Biochemist: Which surface of the target does this binder cover?

Structural biologist: The target is flagellar protein FlhE from Alteromonadales, and the binder lies across several loops and neighbouring strands, a hydrophobic patch with polar edges. All structures and binding outcomes here are computed predictions, not assay measurements.

Biochemist: The target sequence is: MFTKKHIYSLCLVSASVLWTSASAANTQPDDLLYPSISVSTEEISPNNLEGPITINGGAWASSGYGPTLRNTGLYYTLDLPVVGSVPFGSKITSVHYSWSYSYVPPGMLVYLCLNSTNNCVNVSASKSGRLTNFNDQAANKKFIFAFGVRGNGSALSPAAYGQRSQVIVNYN

The starting design, a helical minibinder of 69 residues, is: SIIEQFEDILRQLGPEDGMFINLVREIIKNADKLSESKLRFFLRAMRKALRRIKRRRREERRRERRERQ

In silico complex, binder last:
Amino acid sequence: MFTKKHIYSLCLVSASVLWTSASAANTQPDDLLYPSISVSTEEISPNNLEGPITINGGAWASSGYGPTLRNTGLYYTLDLPVVGSVPFGSKITSVHYSWSYSYVPPGMLVYLCLNSTNNCVNVSASKSGRLTNFNDQAANKKFIFAFGVRGNGSALSPAAYGQRSQVIVNYN
Amino acid sequence: SIIEQFEDILRQLGPEDGMFINLVREIIKNADKLSESKLRFFLRAMRKALRRIKRRRREERRRERRERQ
């Protein structure tokens, strides 16, 4: 007969304590506020990202430098206006994006939005990718990047400085 | 009160401002867990964002009128 050491489920409790110790990020007040998702849970399809992509019908590209992120619990926006003449009634067939910052603070969230912040895709998981989430929507509207870091308004140290962010919009 | 000032910002946001609405609601919901200095920081930040939203709406309306001429 034996105790099977399975009685040592209390050792798992000790591991749980170590888990909480290793994860000092469990201090909750700094995680109260964060940008919320208003639209879409579709995953990004990163294996379809190409350089200068196949353009069917037409395309436009817009880029800018992301705003400096100074505090947690806010989001900061970058408007990427339409570039060039996009015919009225044109419909999106794919969107390629990239975003870049001097570093990625823990808890950073990035959203790419068509025209307004109520039509967004979460692009936090990959700094670049190809999206079909906006397909069949108007191609003559701006895009908006929204950048934020979870928290309660505490200052980032150091601040995160925006680098070049871009969208390439294919349409027909 | 400072909560009332956040509620005033909510009244000026429209349905297309979903991400800002959600942030302001989260601030109100958690107001008792934030210091006064943090609440005032967020109020300034949200007022700044509201001014940018209103400017963008005016620019959008001007562009749409030109496109319809």
């Amino acid at each position: 007969m034996f105790t099977k050491k399975h009685i040592y489920s209390l050792c798992l409790v000790s591991a749980s304590v170590l888990w909480t110790s290793a994860s000092a990020a469990n201090t909750q007040p700094d995680d109260l506020l964060y940008p919320s998702i208003s639209v879409s849970t579709e995953e990004i399809s990163p294996n379809n990202l190409e350089g200068p992509i196949t353009i069917n019908g037409g395309a436009w590209a817009s880029s800018g430098y992301g705003p400096t992120l100074r505090n947690t619990g806010l989001y900061y926006t970058l408007d990427l206006p339409v570039v060039g003449s996009v015919p009225f009634g044109s419909k999106i067939t794919s969107v390629h994006y990239s975003w870049s910052y001097s570093y990625v603070p823990p808890g950073m969230l990035v959203y790419l939005c068509l025209n307004s912040t109520n039509n967004c895709v979460n692009v936090s998981a990959s700094k670049s990718g190809r999206l079909t989430n906006f397909n069949d929507q108007a191609a003559n509207k701006k895009f908006i990047f929204a950048f934020g870091v979870r928290g309660n308004g505490s200052a980032l140290s150091p601040a995160a400085y925006g680098q070049r962010s871009q969208v390439i919009v294919n349409y027909n | 009160s400072i909560i009332e000032q956040f509620e005033d910002i909510l009244r000026q946001l429209g349905p297309e401002d979903g991400m800002f609405i959600n942030l302001v609601r989260e601030i109100i919901k958690n107001a008792d867990k934030l210091s006064e200095s943090k609440l005032r920081f967020f109020l300034r930040a949200m007022r700044k964002a509201l001014r940018r939203i209103k400017r963008r709406r005016r620019e959008e309306r001007r562009r749409e009128r030109r496109e319809r001429q």

Each binder mutant is compared with the template, meaning the best design so far. What does F42T do?

Structural biologist: Computed binding goes down. The binder's Phe42, in helix 3, rests against target Leu33, Gly73, Leu74, Asn152 and Gly153. The mutant cannot be placed reliably on the target, and threonine is probably too small and polar to cover that patch.

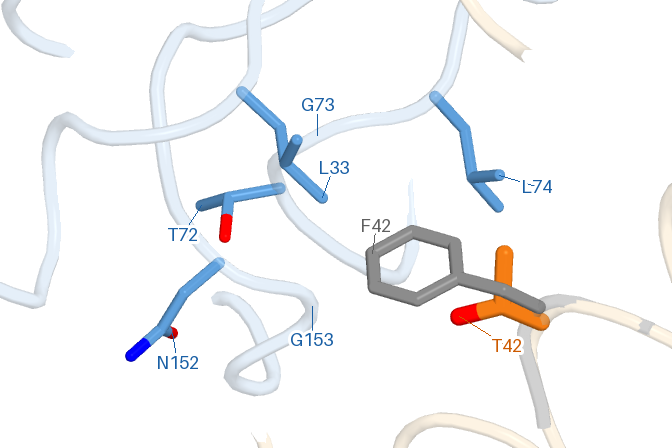
F42T overlaid on the template's pose near target Leu33, Leu74 and Asn152, with the old side chain gray, the new one orange and target residues blue. Throughout, dashed lines are the polar contacts of just the one model drawn; some don't hold up in repeat predictions, and the text doesn't count them.

Biochemist: What about K38N with F41Y?

Structural biologist: The pair comes out behind in the prediction. In binder helix 3, Lys38 meets target Asn152 and hydrogen bonds to Ser154, while Phe41 lies against target Asn71, Leu74 and Gly153. The mutant's position is uncertain. Asparagine may lack the reach, or tyrosine's hydroxyl may be awkward to bury.

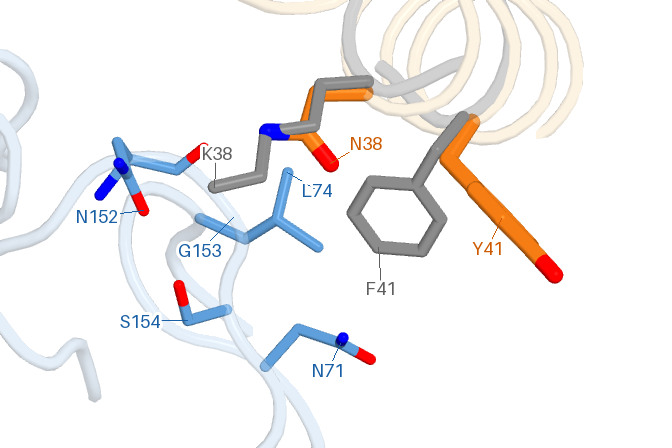
K38N and F41Y overlaid near target Asn71, Leu74, Asn152 and Ser154.

Biochemist: And G18S with F41W?

Structural biologist: That is a poorer predicted binder, with no dependable pose. Gly18, in binder helix 2, only grazes target Thr117 and Asn118. Serine adds bulk there, and tryptophan may overfill the space beside target Leu74, but their effects cannot be separated.

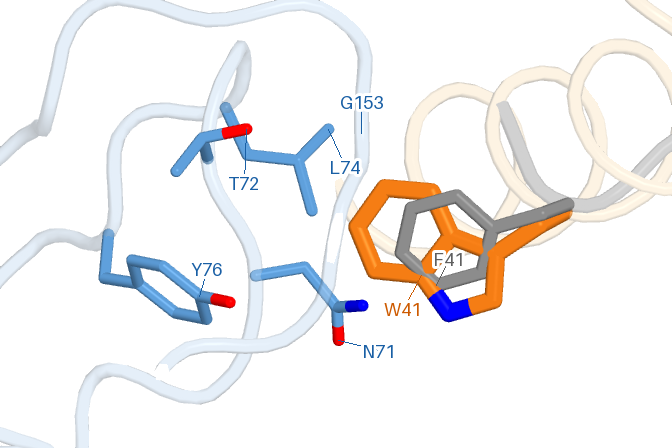
F41W overlaid near target Asn71, Leu74 and Gly153.

Biochemist: How do E16F and N22T fare together?

Structural biologist: The modelled interface deteriorates. The binder's loop residue Glu16 brushes target Ser116, Thr117 and Asn118, while Asn22 in helix 2 has no consistent partner. The new contacts are unresolved, though a phenyl ring seems ill suited to that polar target loop.

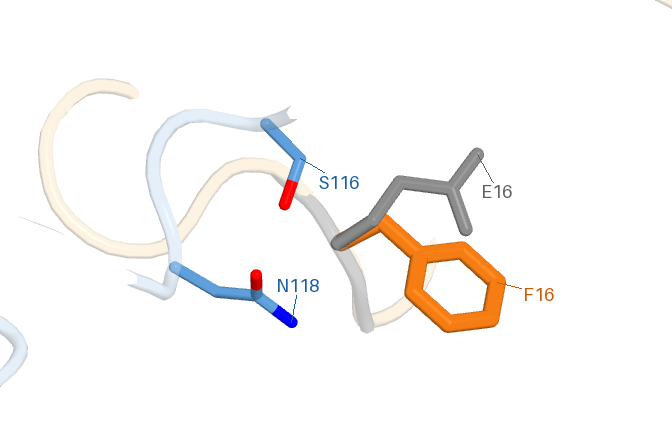
E16F overlaid near target Ser116 and Asn118.

Biochemist: What happens with M19F?

Structural biologist: Computed binding drops. Met19, in binder helix 2, nestles among target Tyr75, Tyr111, Thr117 and Ala146. No clear placement emerges with phenylalanine, which suggests that a rigid ring fits this site poorly even though it is hydrophobic.

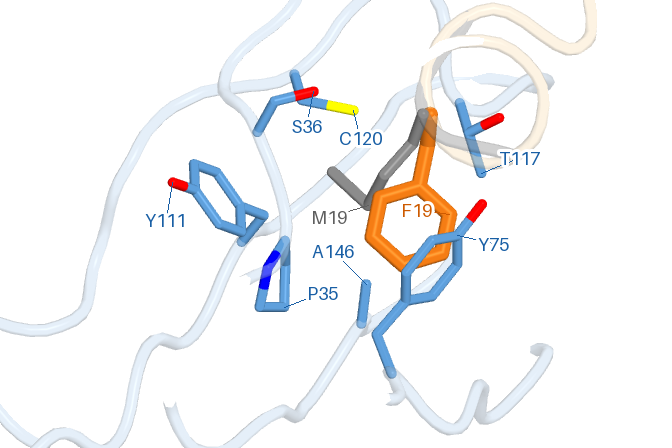
M19F overlaid near target Tyr75, Tyr111, Thr117 and Ala146.

Biochemist: And D17T with L23F?

Structural biologist: This mutant is inferior by the score. The binder's loop residue Asp17 lightly touches target Thr117, and Leu23 in helix 2 leans on target Leu74. Either the lost charge or the larger ring could matter, and the mutant's pose is too uncertain to tell.

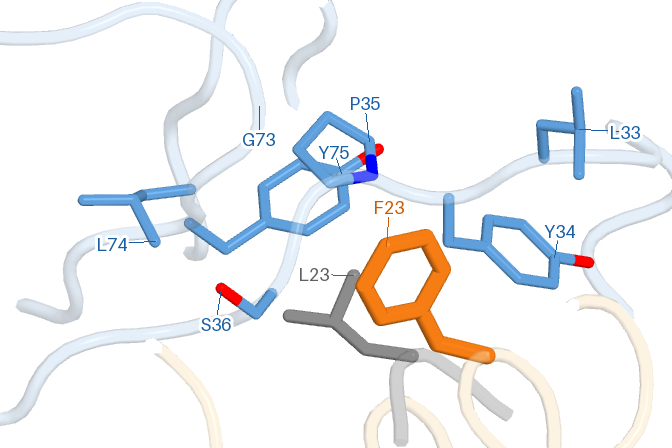
L23F near target Leu33, Leu74 and Tyr75.

Biochemist: What about M19L with R52K?

Structural biologist: Computed binding goes up sharply, and this becomes the template. The binder shifts. Its Leu19 keeps methionine's contacts with target Tyr75 and Thr117 but exchanges Tyr111 and Ala146 for Ile37 and Cys120. The backbones of binder Leu19 and Glu16 also gain hydrogen bonds to target Thr117. In binder helix 3, Arg52 has no steady partner, and its lysine replacement just reaches target Thr77. The contacts point to leucine, whose compact shape may let the backbones approach, but neither mutation appears alone.

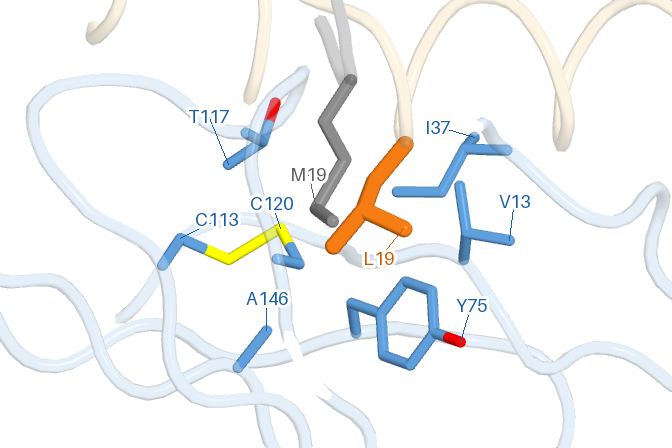
M19L near target Ile37, Tyr75, Thr117 and Cys120.

Biochemist: On that template, what do N30L and K52L do?

Structural biologist: They come out far behind in the prediction. Asn30, in binder helix 2, sits against target Leu32, and binder Lys52 skims target Thr77. The mutant has no trustworthy pose. Both positions lose a polar group, and either loss could be responsible.

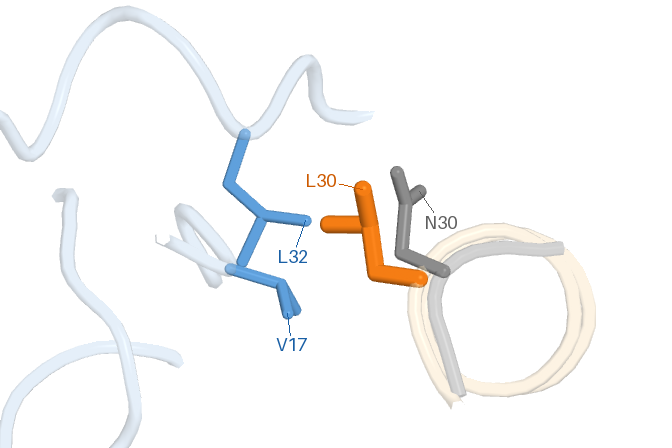
N30L overlaid near target Val17 and Leu32.

Biochemist: And K52V alone?

Structural biologist: It is a much poorer predicted binder, without a settled placement. Lysine's faint contact with target Thr77 does not explain so large an effect. Valine removes a positive charge and is less comfortable in a helix, and both might contribute.

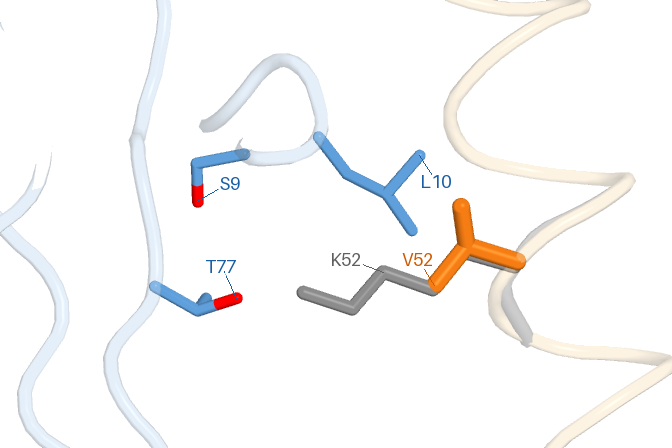
K52V overlaid near target Ser9, Leu10 and Thr77.

Biochemist: How about L23I with A49F?

Structural biologist: The modelled interface deteriorates greatly, and the binder moves. In this template Leu23 only brushes target Tyr34, Pro35 and Gly73, whereas Ile23 presses against target Tyr75. Position 49, in binder helix 3, makes no lasting contact before or after. These contacts leave the decline unexplained.

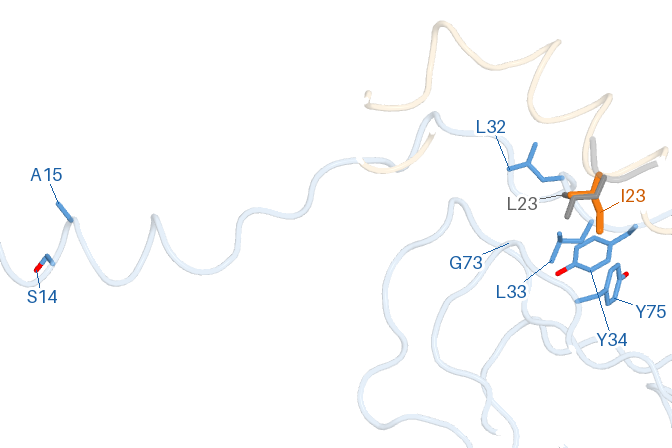
L23I near target Tyr34, Gly73 and Tyr75.

Biochemist: What about K38Y with K52F?

Structural biologist: Computed binding falls steeply. Aromatic rings replace the binder lysine that engages target Asn152 and Ser154 and the one beside target Thr77. Where the rings sit is unclear, but losing flexible, positively charged side chains is a plausible cost.

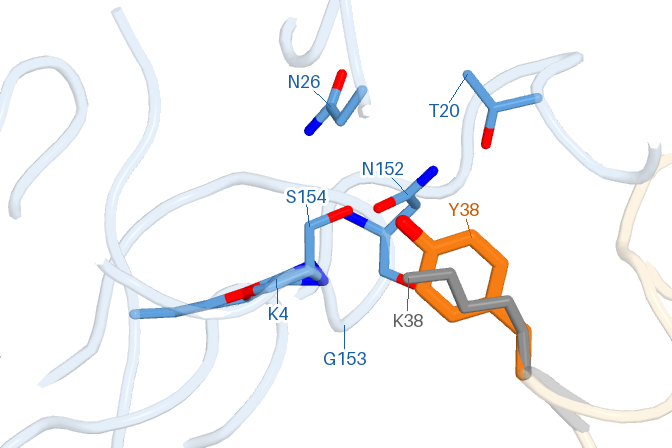
K38Y overlaid near target Asn152, Gly153 and Ser154.

Biochemist: What does the charge reversal K52E do?

Structural biologist: It is far inferior by the score. Where lysine grazes target Thr77, glutamate meets target Ile37 in a shifted pose. Binder Glu64 gains a salt bridge to target Lys141, but the backbones of binder Gly18 and Leu19 lose hydrogen bonds to target Thr117. Together with the other mutants here, this suggests that position 52 prefers a positive charge.

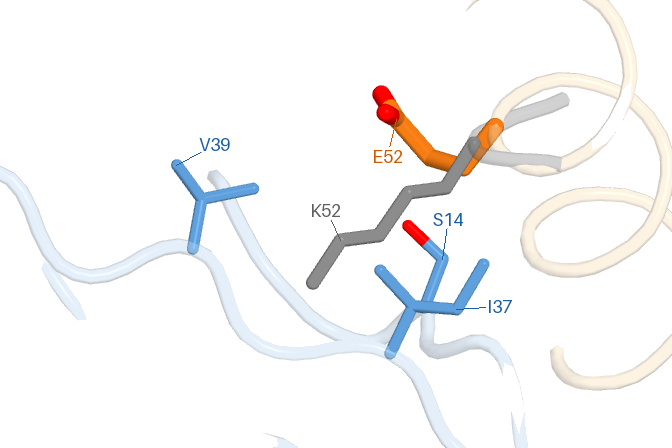
K52E near target Ser14, Ile37 and Val39, with the template overlaid on the mutant's pose.

Biochemist: And E16A with L23I?

Structural biologist: That mutant comes out well behind in the prediction. The binder repositions, and Ile23 again trades leucine's light contacts for target Tyr75. Binder Ala16 merely skims target Ser116, Thr117 and Asn118, without Glu16's backbone hydrogen bond to Thr117. Both mutants carrying L23I do badly, but each has a second mutation, so isoleucine is only a suspect.

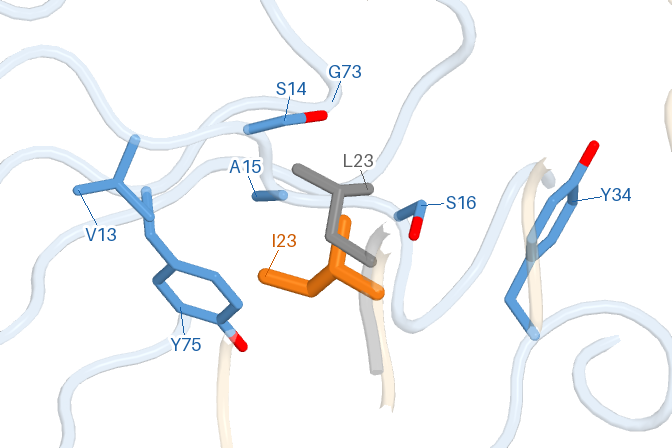
L23I near target Val13, Tyr34, Gly73 and Tyr75.

Biochemist: What happens with S35L?

Structural biologist: Computed binding goes down a long way. Ser35 lies in a binder loop with no regular target partner, and the mutant cannot be positioned with confidence, so contacts offer no explanation. Serine may help shape the turn into helix 3.

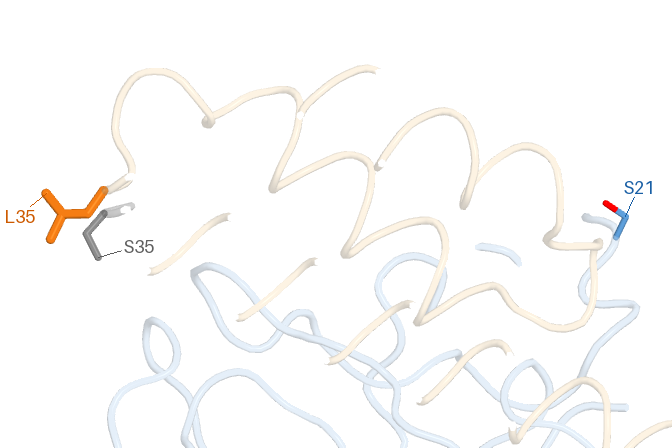
S35L near target Ser21.

Biochemist: And E16D?

Structural biologist: The modelled interface deteriorates markedly. In an altered pose, binder Asp16 contacts target Ser116 and hydrogen bonds to Asn118, in place of Glu16's backbone bond to target Thr117. The charge is unchanged, so the shorter side chain may favor a less useful alignment of the two loops.

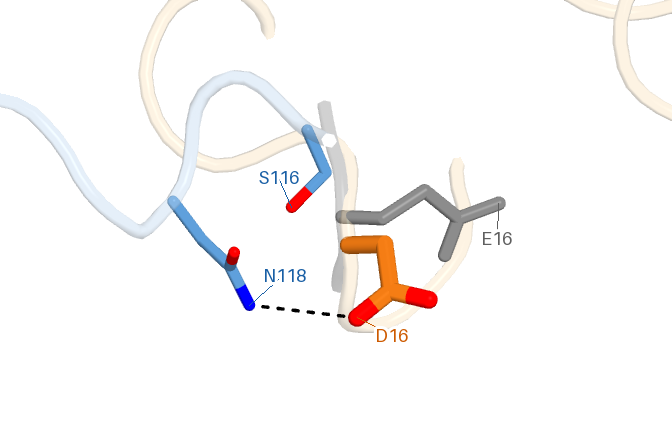
E16D near target Ser116 and Asn118.

Biochemist: How does F42D fare?

Structural biologist: It is a far poorer predicted binder. The binder's Phe42 covers target Gly73, Leu74, Asn152 and Gly153, and aspartate yields no convincing pose. As with threonine, the broad nonpolar surface is gone, and burying a charge would probably add to the cost.

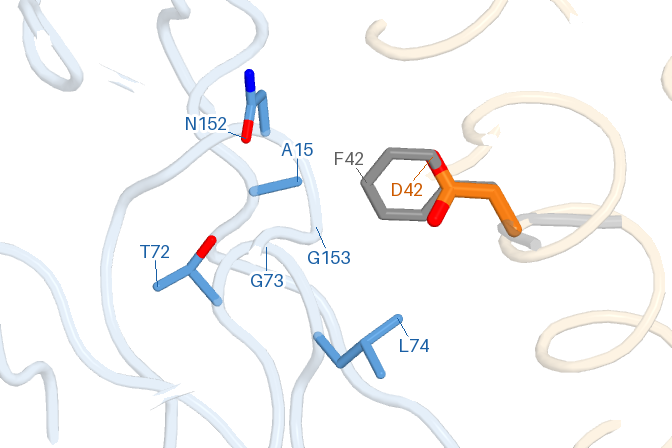
F42D overlaid near target Gly73, Leu74, Asn152 and Gly153.

Biochemist: What about P15Q?

Structural biologist: It comes out far ahead in the prediction and becomes the template. In the binder loop, glutamine keeps proline's backbone hydrogen bond to target Asn118, but the pose changes around it. Binder Asp17 gains a hydrogen bond to target Thr117, and binder Gly18 bonds through its backbone to target Asn118 and the backbone of Thr117. In exchange, earlier bonds to Thr117 from the backbones of binder Glu16, Gly18 and Leu19 disappear. Removing proline's rigid ring may let the loop settle more favorably.

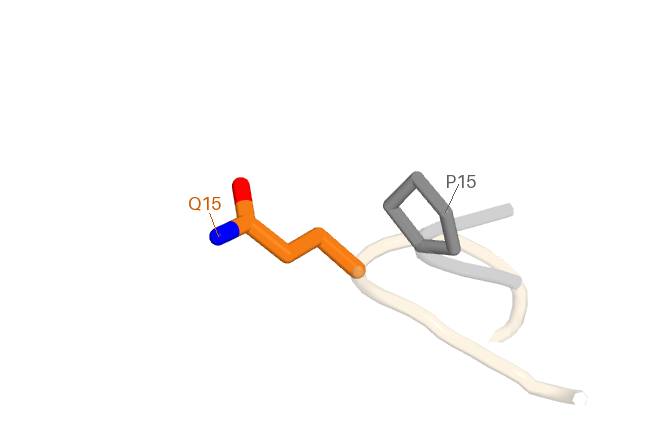
P15Q in the binder, with no target residue close enough to be drawn.

Biochemist: And G18L?

Structural biologist: Computed binding goes down. Binder Leu18 keeps glycine's backbone bonds to target Thr117 and Asn118 and adds packing against Asn118. However, the binder shifts, so its Asn22 loses a hydrogen bond to target Ser36 and its Leu23 leaves target Leu32 and Leu33. The added bulk seems to gain a local contact at the expense of others along helix 2.

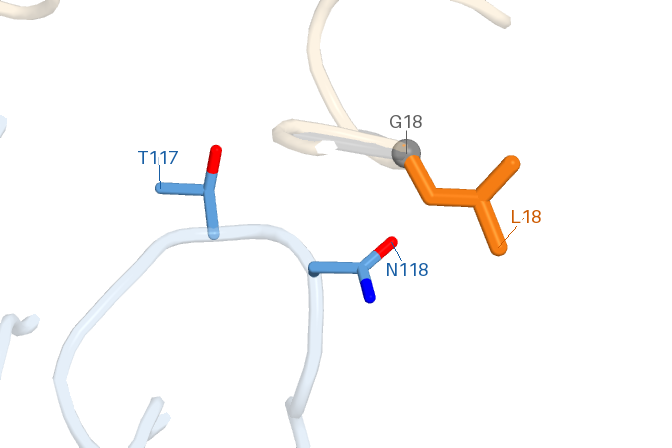
G18L near target Thr117 and Asn118, with the template overlaid on the mutant's pose.

Biochemist: Which design ranks highest overall?

Structural biologist: The one carrying P15Q, M19L and R52K, which is a far better predicted binder than the start and has a confidently modelled interface. Its sequence is: SIIEQFEDILRQLGQEDGLFINLVREIIKNADKLSESKLRFFLRAMRKALRKIKRRRREERRRERRERQ

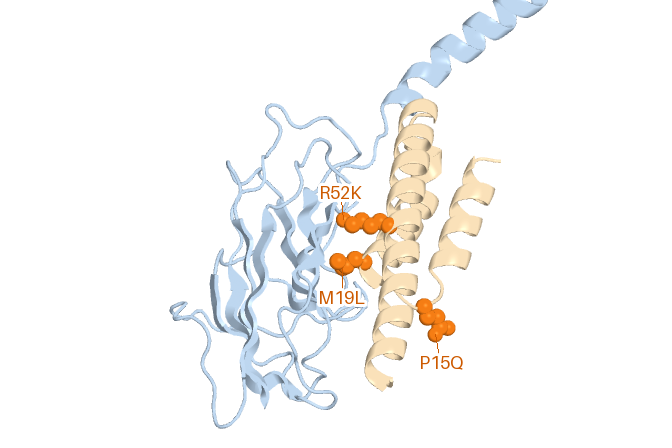
The whole final complex, with the target pale blue, the binder pale orange and the side chains changed by P15Q, M19L and R52K as orange spheres.

Biochemist: So what does this target want from a binder?

Structural biologist: The predictions favor close backbone hydrogen bonding between binder positions 15 to 19 and target Thr117 and Asn118, with glutamine rather than proline at 15, glutamate at 16 and glycine at 18.

They also favor well-fitted hydrophobic side chains. The binder's Leu19, Phe20 and Leu23 gather around target Tyr75, and its Phe41, Phe42 and Ala45 cover target Leu74.

Long, charged side chains in helix 3 complete the modelled interface. Binder Lys38 hydrogen bonds to target Asn152 and binder Lys52 to target Thr77, while binder Arg56 and Glu60 form salt bridges with target Asp79 and Lys141, respectively.

The single mutations argue against a small polar or acidic residue at binder position 42, phenylalanine at 19, aspartate at 16, leucine at 18 or 35, and valine or glutamate at 52. Other aromatic substitutions fall behind only in pairs, so the predicted case against each is weaker.